# Minibinder substitutions against a YgiT-type zinc finger protein

A phenylalanine on a loop is the landmark of this site on the YgiT-type zinc finger protein from a Candidatus Lokiarchaeota archaeon. The starting design, an 86-residue minibinder, meets that loop and the nearby helices mainly through its own helices 2 and 3. All structures and binding effects here are computed, not measured.

Target sequence: MKSVTKILKHNNQCGICNNKIDNSMNIYTSKFIPIPACEECSRKYSDEDLEIMLNMFLAYGGYFGQFPQEHFSLKKSLNNMRQIRRAGVEQAEEMNILLLHTALLHGIPPHQYFSELE

Starting binder: DRIEELLEKIEEAVKKLENEEAREKFEIFAKQLLSKEVSKWSKIVTVFSAARLLDKFFDDNDVDEEDVEEIAENLLEIYEEIIESQ

In silico complex, binder last:
Amino acid sequence: MKSVTKILKHNNQCGICNNKIDNSMNIYTSKFIPIPACEECSRKYSDEDLEIMLNMFLAYGGYFGQFPQEHFSLKKSLNNMRQIRRAGVEQAEEMNILLLHTALLHGIPPHQYFSELE
Amino acid sequence: DRIEELLEKIEEAVKKLENEEAREKFEIFAKQLLSKEVSKWSKIVTVFSAARLLDKFFDDNDVDEEDVEEIAENLLEIYEEIIESQ
């Protein structure tokens, strides 16, 4: 598809960390998402984590791991969200995804987020 | 397949936007929702990513509220199909 090729033209940069990708790198290439991840991110994150992160990049933006973790507490944030979930069930999953995006910006990978959510 | 039927309805609405970026991104999400190789969590993220994409482009294009509500119902039904699958 011509359209997918146009999205790829933005992507001399890693969709995770924004580092420049050159033709000498072993990059991660998704079957579905035409945004690459650099070799360093490919080693750091599992394929499943990368697929989730690249999806989040397309819809919510990135880049990930750029914000300091010093003032972000996943446990406190999830506890607050559980109270909101009790008040309005249908909105809880959307808020869960928005919190996931915030966690990604602070460098928490998807698998860690899901393990704390359970 | 019910998810494919629901996605086709949403695709018609996306075509009305006449926005290449919206169409390209929606196609990426739709392919993932139809794939048997994509995990349940990844499909859940994808449904909400599609919802956010469409909400942004519909606001920008003054889409009728009734059309927005129908699309939201279609996405919710896709979500429910994903939860029930497996």

Substitutions always refer to the binder. Each mutant is built on and compared with the current lead, initially the starting design.

## K25->N/E37->R/S49->T

Binder K25 grazes target L58, loop residue E37 forms a salt bridge with target K31, and S49 on helix 3 brushes target N55, A59 and Y60. With these substitutions, the modelled complex seems just as tightly bound.

The salt bridge disappears, while T49 packs against target N55, M56 and A59. Added packing may offset the lost charge pair.

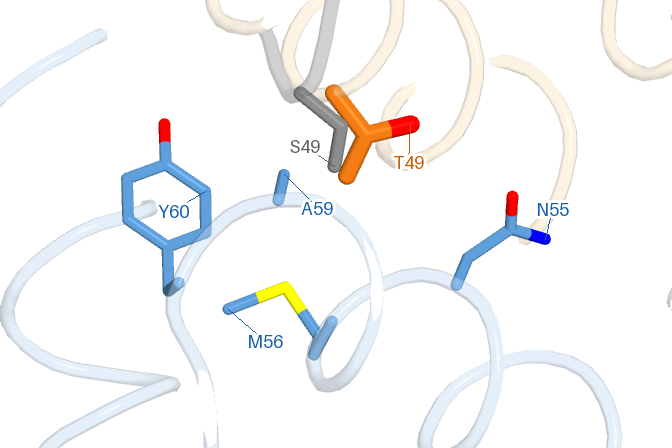
S49->T beside target N55, M56, A59 and Y60, with the old side chain gray, the new one orange and target residues blue. In every panel, a dashed line is a polar contact in that particular model; only those that persist from model to model count as bonds in the text.

## T46->S/F48->L/S49->A

On helix 3, T46 hydrogen-bonds to target N55, which S49 grazes. Binder F48 lies against target E93, E94 and I97 and makes a backbone hydrogen bond to Y60. This mutant gives predicted affinity parity.

The binder shifts, both hydrogen bonds go, and L48 keeps only target I97. The contacts do not explain this tolerance.

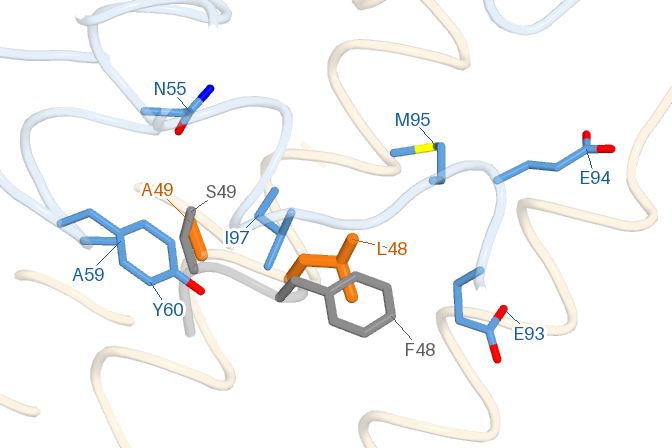
F48->L/S49->A near target N55, A59, Y60 and I97.

## K31->F/F48->A

Binder K31 rests on the landmark, target F32, while F48 spans target Y60, E93, E94 and I97. The prediction flags this pair as probably looser than the current lead.

Binder F31 still meets target F32, but A48 retains only I97. Lost packing at 48 could contribute, though leucine gave up the same partners without a net cost, so position 31 is also suspect.

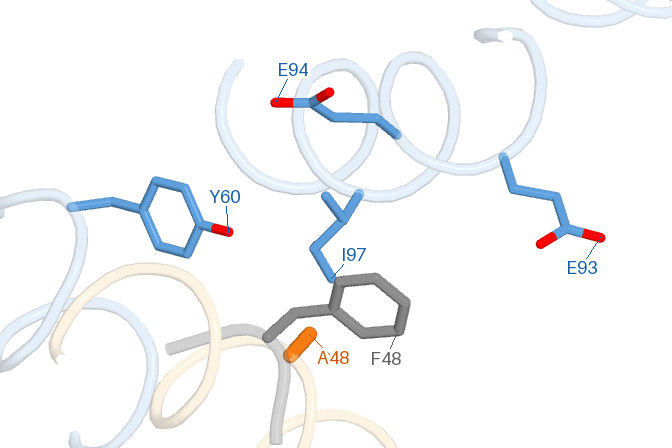
F48->A beside target Y60, E93, E94 and I97.

## E24->L/W41->D/F48->Y

Binder E24 touches target I7, W41 covers target F114 and L117, and F48 sits by target I97. This binder is predicted to stick far worse than the current lead.

No reliable pose emerges. Aspartate at 41 is a plausible cause, since it brings negative charge to a hydrophobic patch near target E48, but no substitution is isolated.

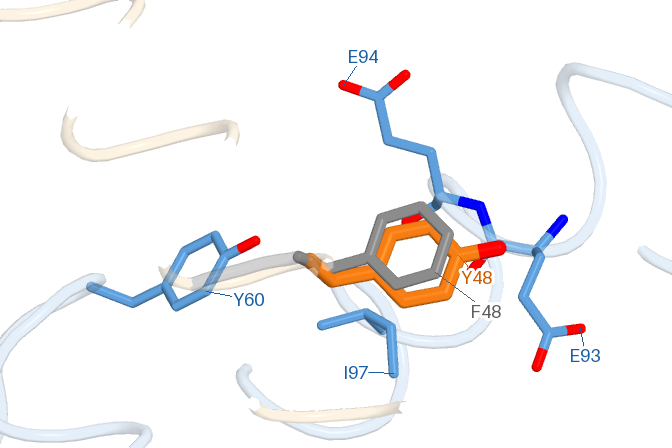
F48->Y laid onto the earlier pose, near target Y60, E93, E94 and I97.

## E20->I/W41->Y/S49->N

Binder E20 has no stable partner, W41 lies on target F114 and L117, and S49 lightly meets target N55. The modelled complex seems about as tightly bound as before.

Binder Y41 keeps only target F114, while N49 hydrogen-bonds to the side chain and backbone of target N55. A modest polar residue appears to fit at 49.

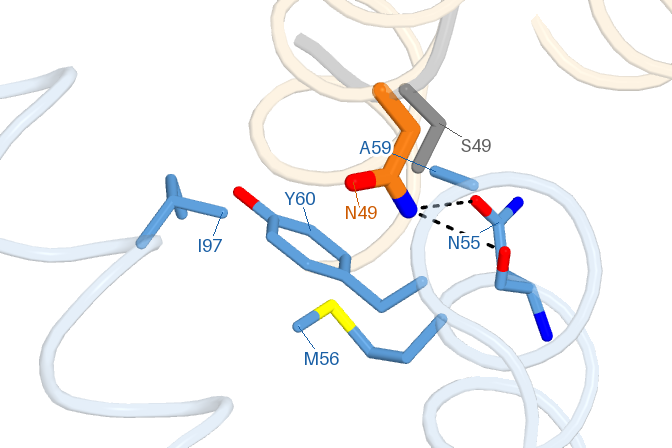
S49->N among target N55, M56, A59 and Y60.

## T46->H/S49->F

Both original side chains are small and face target N55, with T46 hydrogen-bonding to it. The result is a large predicted affinity loss.

The binder cannot be placed with confidence. Two rings probably crowd a closely fitting stretch where smaller replacements are tolerated.

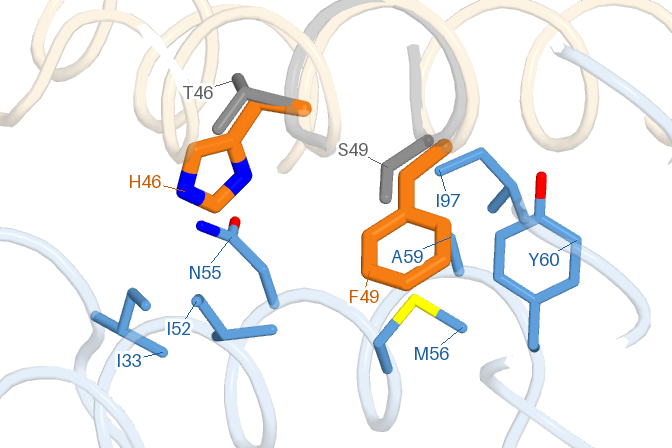
T46->H/S49->F laid onto the earlier pose, near target I52, N55, M56 and A59.

## E27->G/S39->N

Binder E27 on helix 2 has no lasting target contact, while loop residue S39 hydrogen-bonds to target E48. This mutant is predicted to be looser than the current lead.

Its pose is uncertain. Glycine may destabilize the helix, or asparagine may disturb the turn into helix 3.

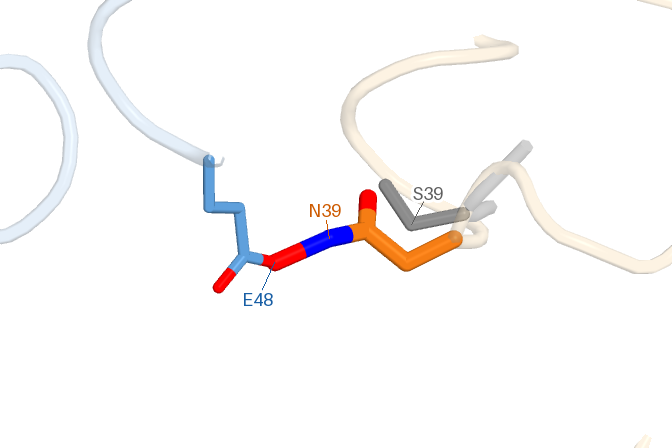
S39->N beside target E48.

## Q32->Y/S42->V

Binder Q32 packs against target F32 and I33 and hydrogen-bonds to N55, while S42 only skims target I52 and N55. The binder bearing this pair is predicted to stick far better, and it becomes the current lead.

Binder Y32 keeps the loop contacts, lies against target N55 and hydrogen-bonds to E51. Binder V42 packs on target I52, and binder F29 and S49 now engage target N55. Tyrosine likely suits this mixed surface by offering both a ring and a hydroxyl, while valine adds a compact hydrophobic contact. The two share the credit.

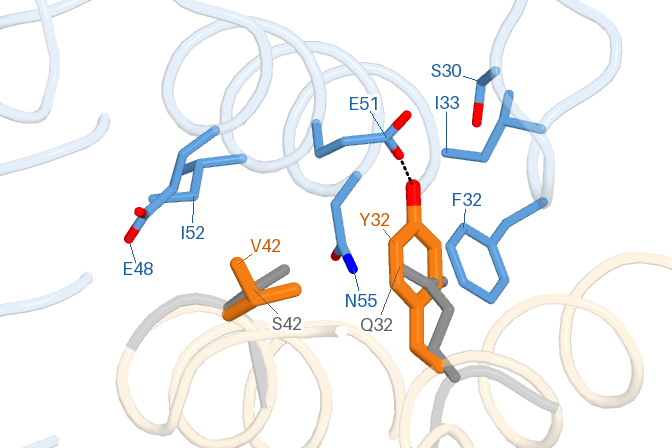
Q32->Y/S42->V among target F32, I33, E51, I52 and N55.

## Y32->Q/W41->F

Binder Y32 links the target loop to E51 and N55, and W41 covers target F114 and L117. With these substitutions, the modelled complex seems more loosely bound.

Glutamine regains its bond to target N55 but loses E51, and binder F41 merely grazes target E48. Either loss could matter.

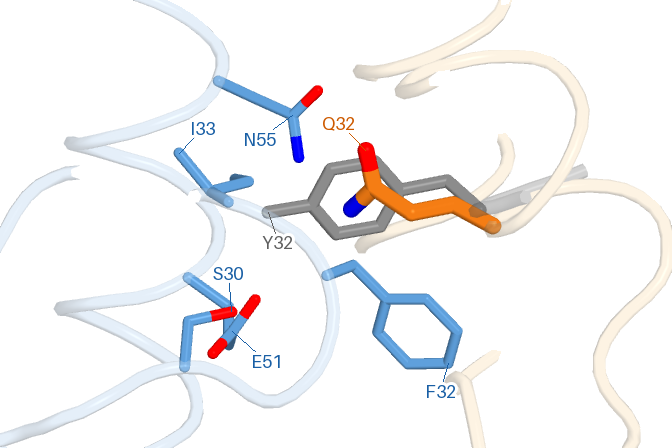
Y32->Q beside target F32, I33, E51 and N55.

## E27->R/Y32->Q

Binder E27 just reaches target V4, while Y32 holds its hydrogen bond to target E51. This pair gives a predicted affinity loss.

Binder R27 finds no steady partner, and the bond to target E51 again disappears. Two weaker mutants share the return to glutamine, which supports a role for tyrosine, though each carries another change.

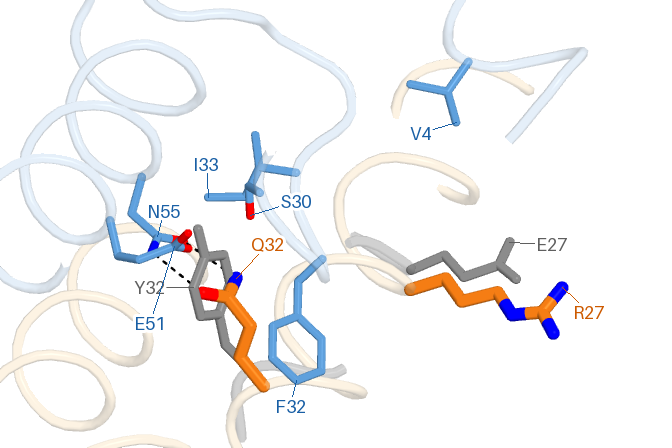
E27->R/Y32->Q near target V4, F32, E51 and N55.

## K25->R/Y79->S

Binder K25 lightly touches target L58, and Y79 on helix 4 rests against target E93. The prediction marks this mutant as probably far looser than the current lead.

Binder R25 grazes target T5 instead, and S79 loses contact. Such small contact changes hardly explain the drop, so Y79 may also support the binder's fold.

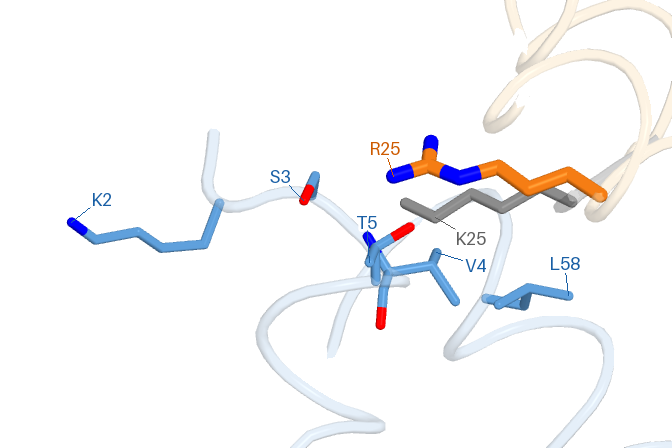
K25->R near target V4, T5 and L58.

## E21->D/F48->S

Binder E21 lies on target I7, and F48 meets target Y60, E93, E94 and I97. This binder is predicted to stick about as well as the current lead, which stays in place.

Binder D21 hydrogen-bonds to the backbone of target V4, and S48 keeps target I97 while adding a hydrogen bond to Y60. These polar contacts may compensate for the missing ring.

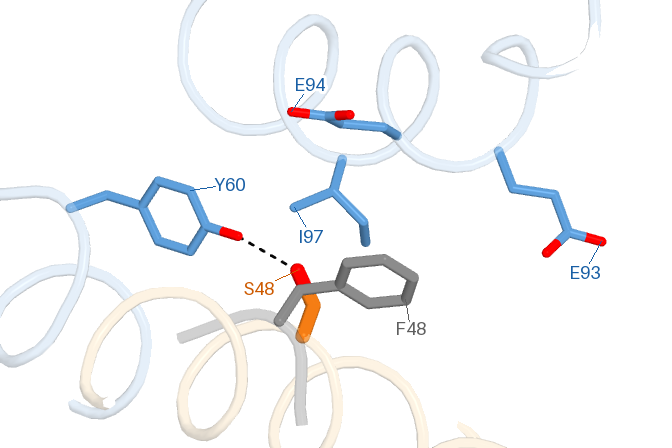
F48->S beside target Y60, E93, E94 and I97.

## Y32->K/V38->G/V45->I

Binder Y32 and V38 both pack against target F32, while V45 sits on target I52 and M56. The modelled complex seems far more loosely bound.

No dependable pose is found. Removing two partners of the landmark ring is a likely cause, though isoleucine could also crowd position 45.

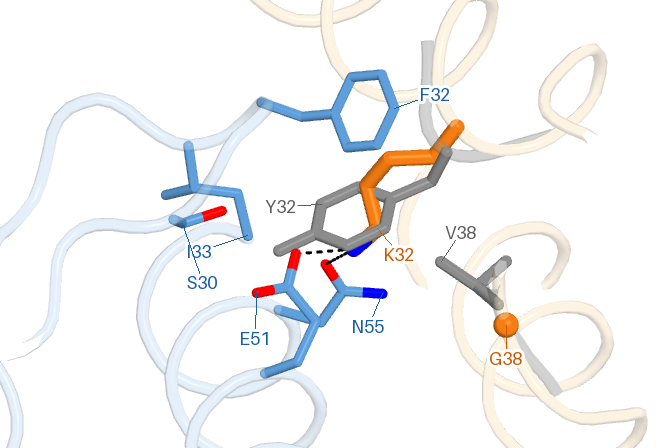
Y32->K/V38->G near target F32, I33, E51 and N55.

## V45->A/R52->V

Binder V45 contacts target I52 and M56, and binder R52 lies along target A59 and Y60. The outcome is a predicted affinity loss.

Binder A45 no longer reaches target M56. Although V52 adds target I97, binder F48 loses target Y60 and E93, suggesting that helix 3 sits less snugly with the shorter side chains.

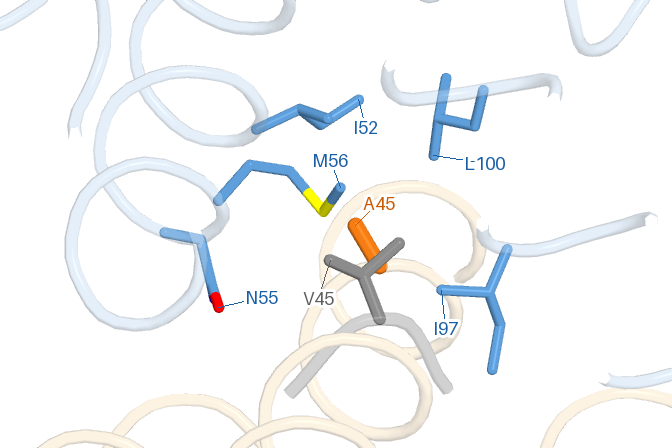
V45->A near target I52, N55 and M56.

## E24->F/W41->R/L76->E

Binder E24 lies against target S3, V4 and I7, W41 covers target F114 and L117, and L76 has no regular target contact. This mutant is predicted to be tighter and becomes the current lead.

Binder F24 packs among target V4, I7, L8 and P34, a hydrophobic cluster that should suit a ring better than a carboxylate. Binder R41 lies on target I52 and F114, and its charge may suit the acidic surroundings. Binder E76 stays out of contact. Phenylalanine offers the clearest explanation, but it is never tested alone.

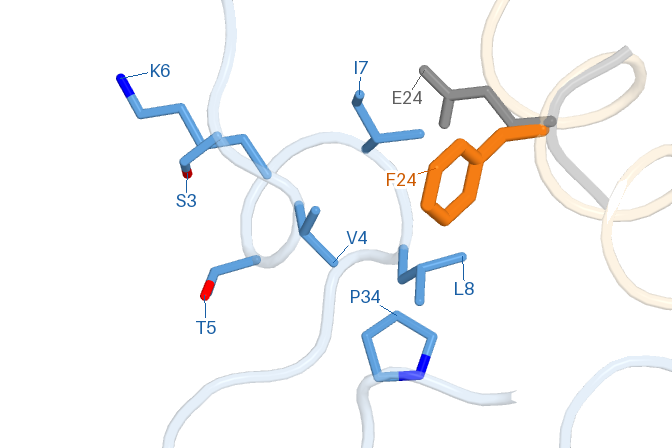
E24->F among target V4, I7, L8 and P34.

## E20->P/E21->K/R41->Y

Binder E20 now forms a salt bridge with target K2 and touches I7, which E21 also grazes. Binder R41 rests on target I52 and F114. This binder is predicted to stick worse than the current lead.

Positions 20 and 21 both lose contact, while Y41 keeps target F114 and hydrogen-bonds to E118. Since tyrosine at 41 was tolerated earlier, the lost salt bridge or a proline-disturbed helix 2 seems the likelier cause.

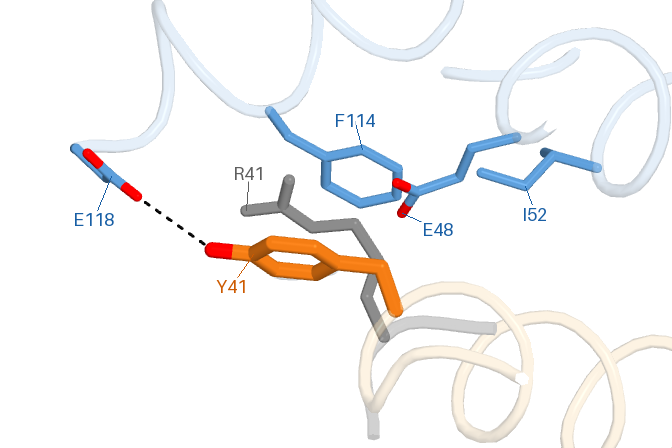
R41->Y near target E48, I52, F114 and E118.

## The final design and what the target wants

The best design carries E24->F/Q32->Y/W41->R/S42->V/L76->E. Its modelled interface is confident, and its predicted binding is far better than that of the start.

Final binder: DRIEELLEKIEEAVKKLENEEARFKFEIFAKYLLSKEVSKRVKIVTVFSAARLLDKFFDDNDVDEEDVEEIAENLEEIYEEIIESQ

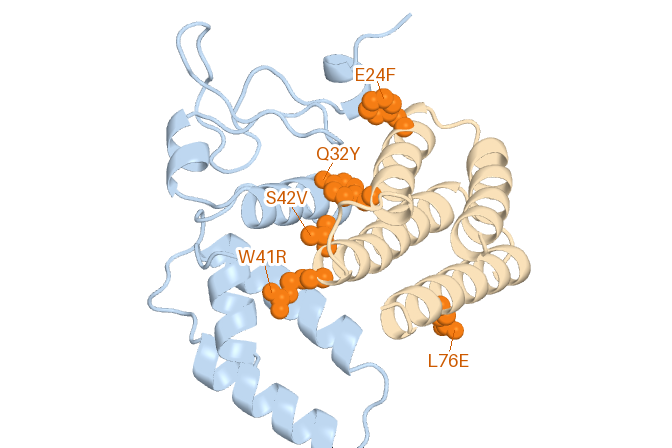
The whole final complex, with the target pale blue, the binder pale orange and side chains that differ from the start as orange spheres.

On helix 2, the predictions favor phenylalanine at 24 for the cluster around target I7 and L8, and tyrosine at 32 to cover target F32 and I33 while bonding to E51. The best design also keeps binder I28, K31 and V38 around target F32, and acidic E20 and E37 opposite target K2 and K31.

On helix 3, they favor valines at 42 and 45 against target I52 and small side chains at 46 and 49, preferably able to hydrogen-bond to target N55. Position 41 appears to suit a long or large side chain that reaches target F114, while 48 accepts several kinds.

The predictions argue against paired rings at 46 and 49, shortening 45 and 52 together, aspartate at 41, glycine at 27 or 38, proline at 20, and losing Y32 or Y79. Each warning comes from combined substitutions, so individual blame remains an inference.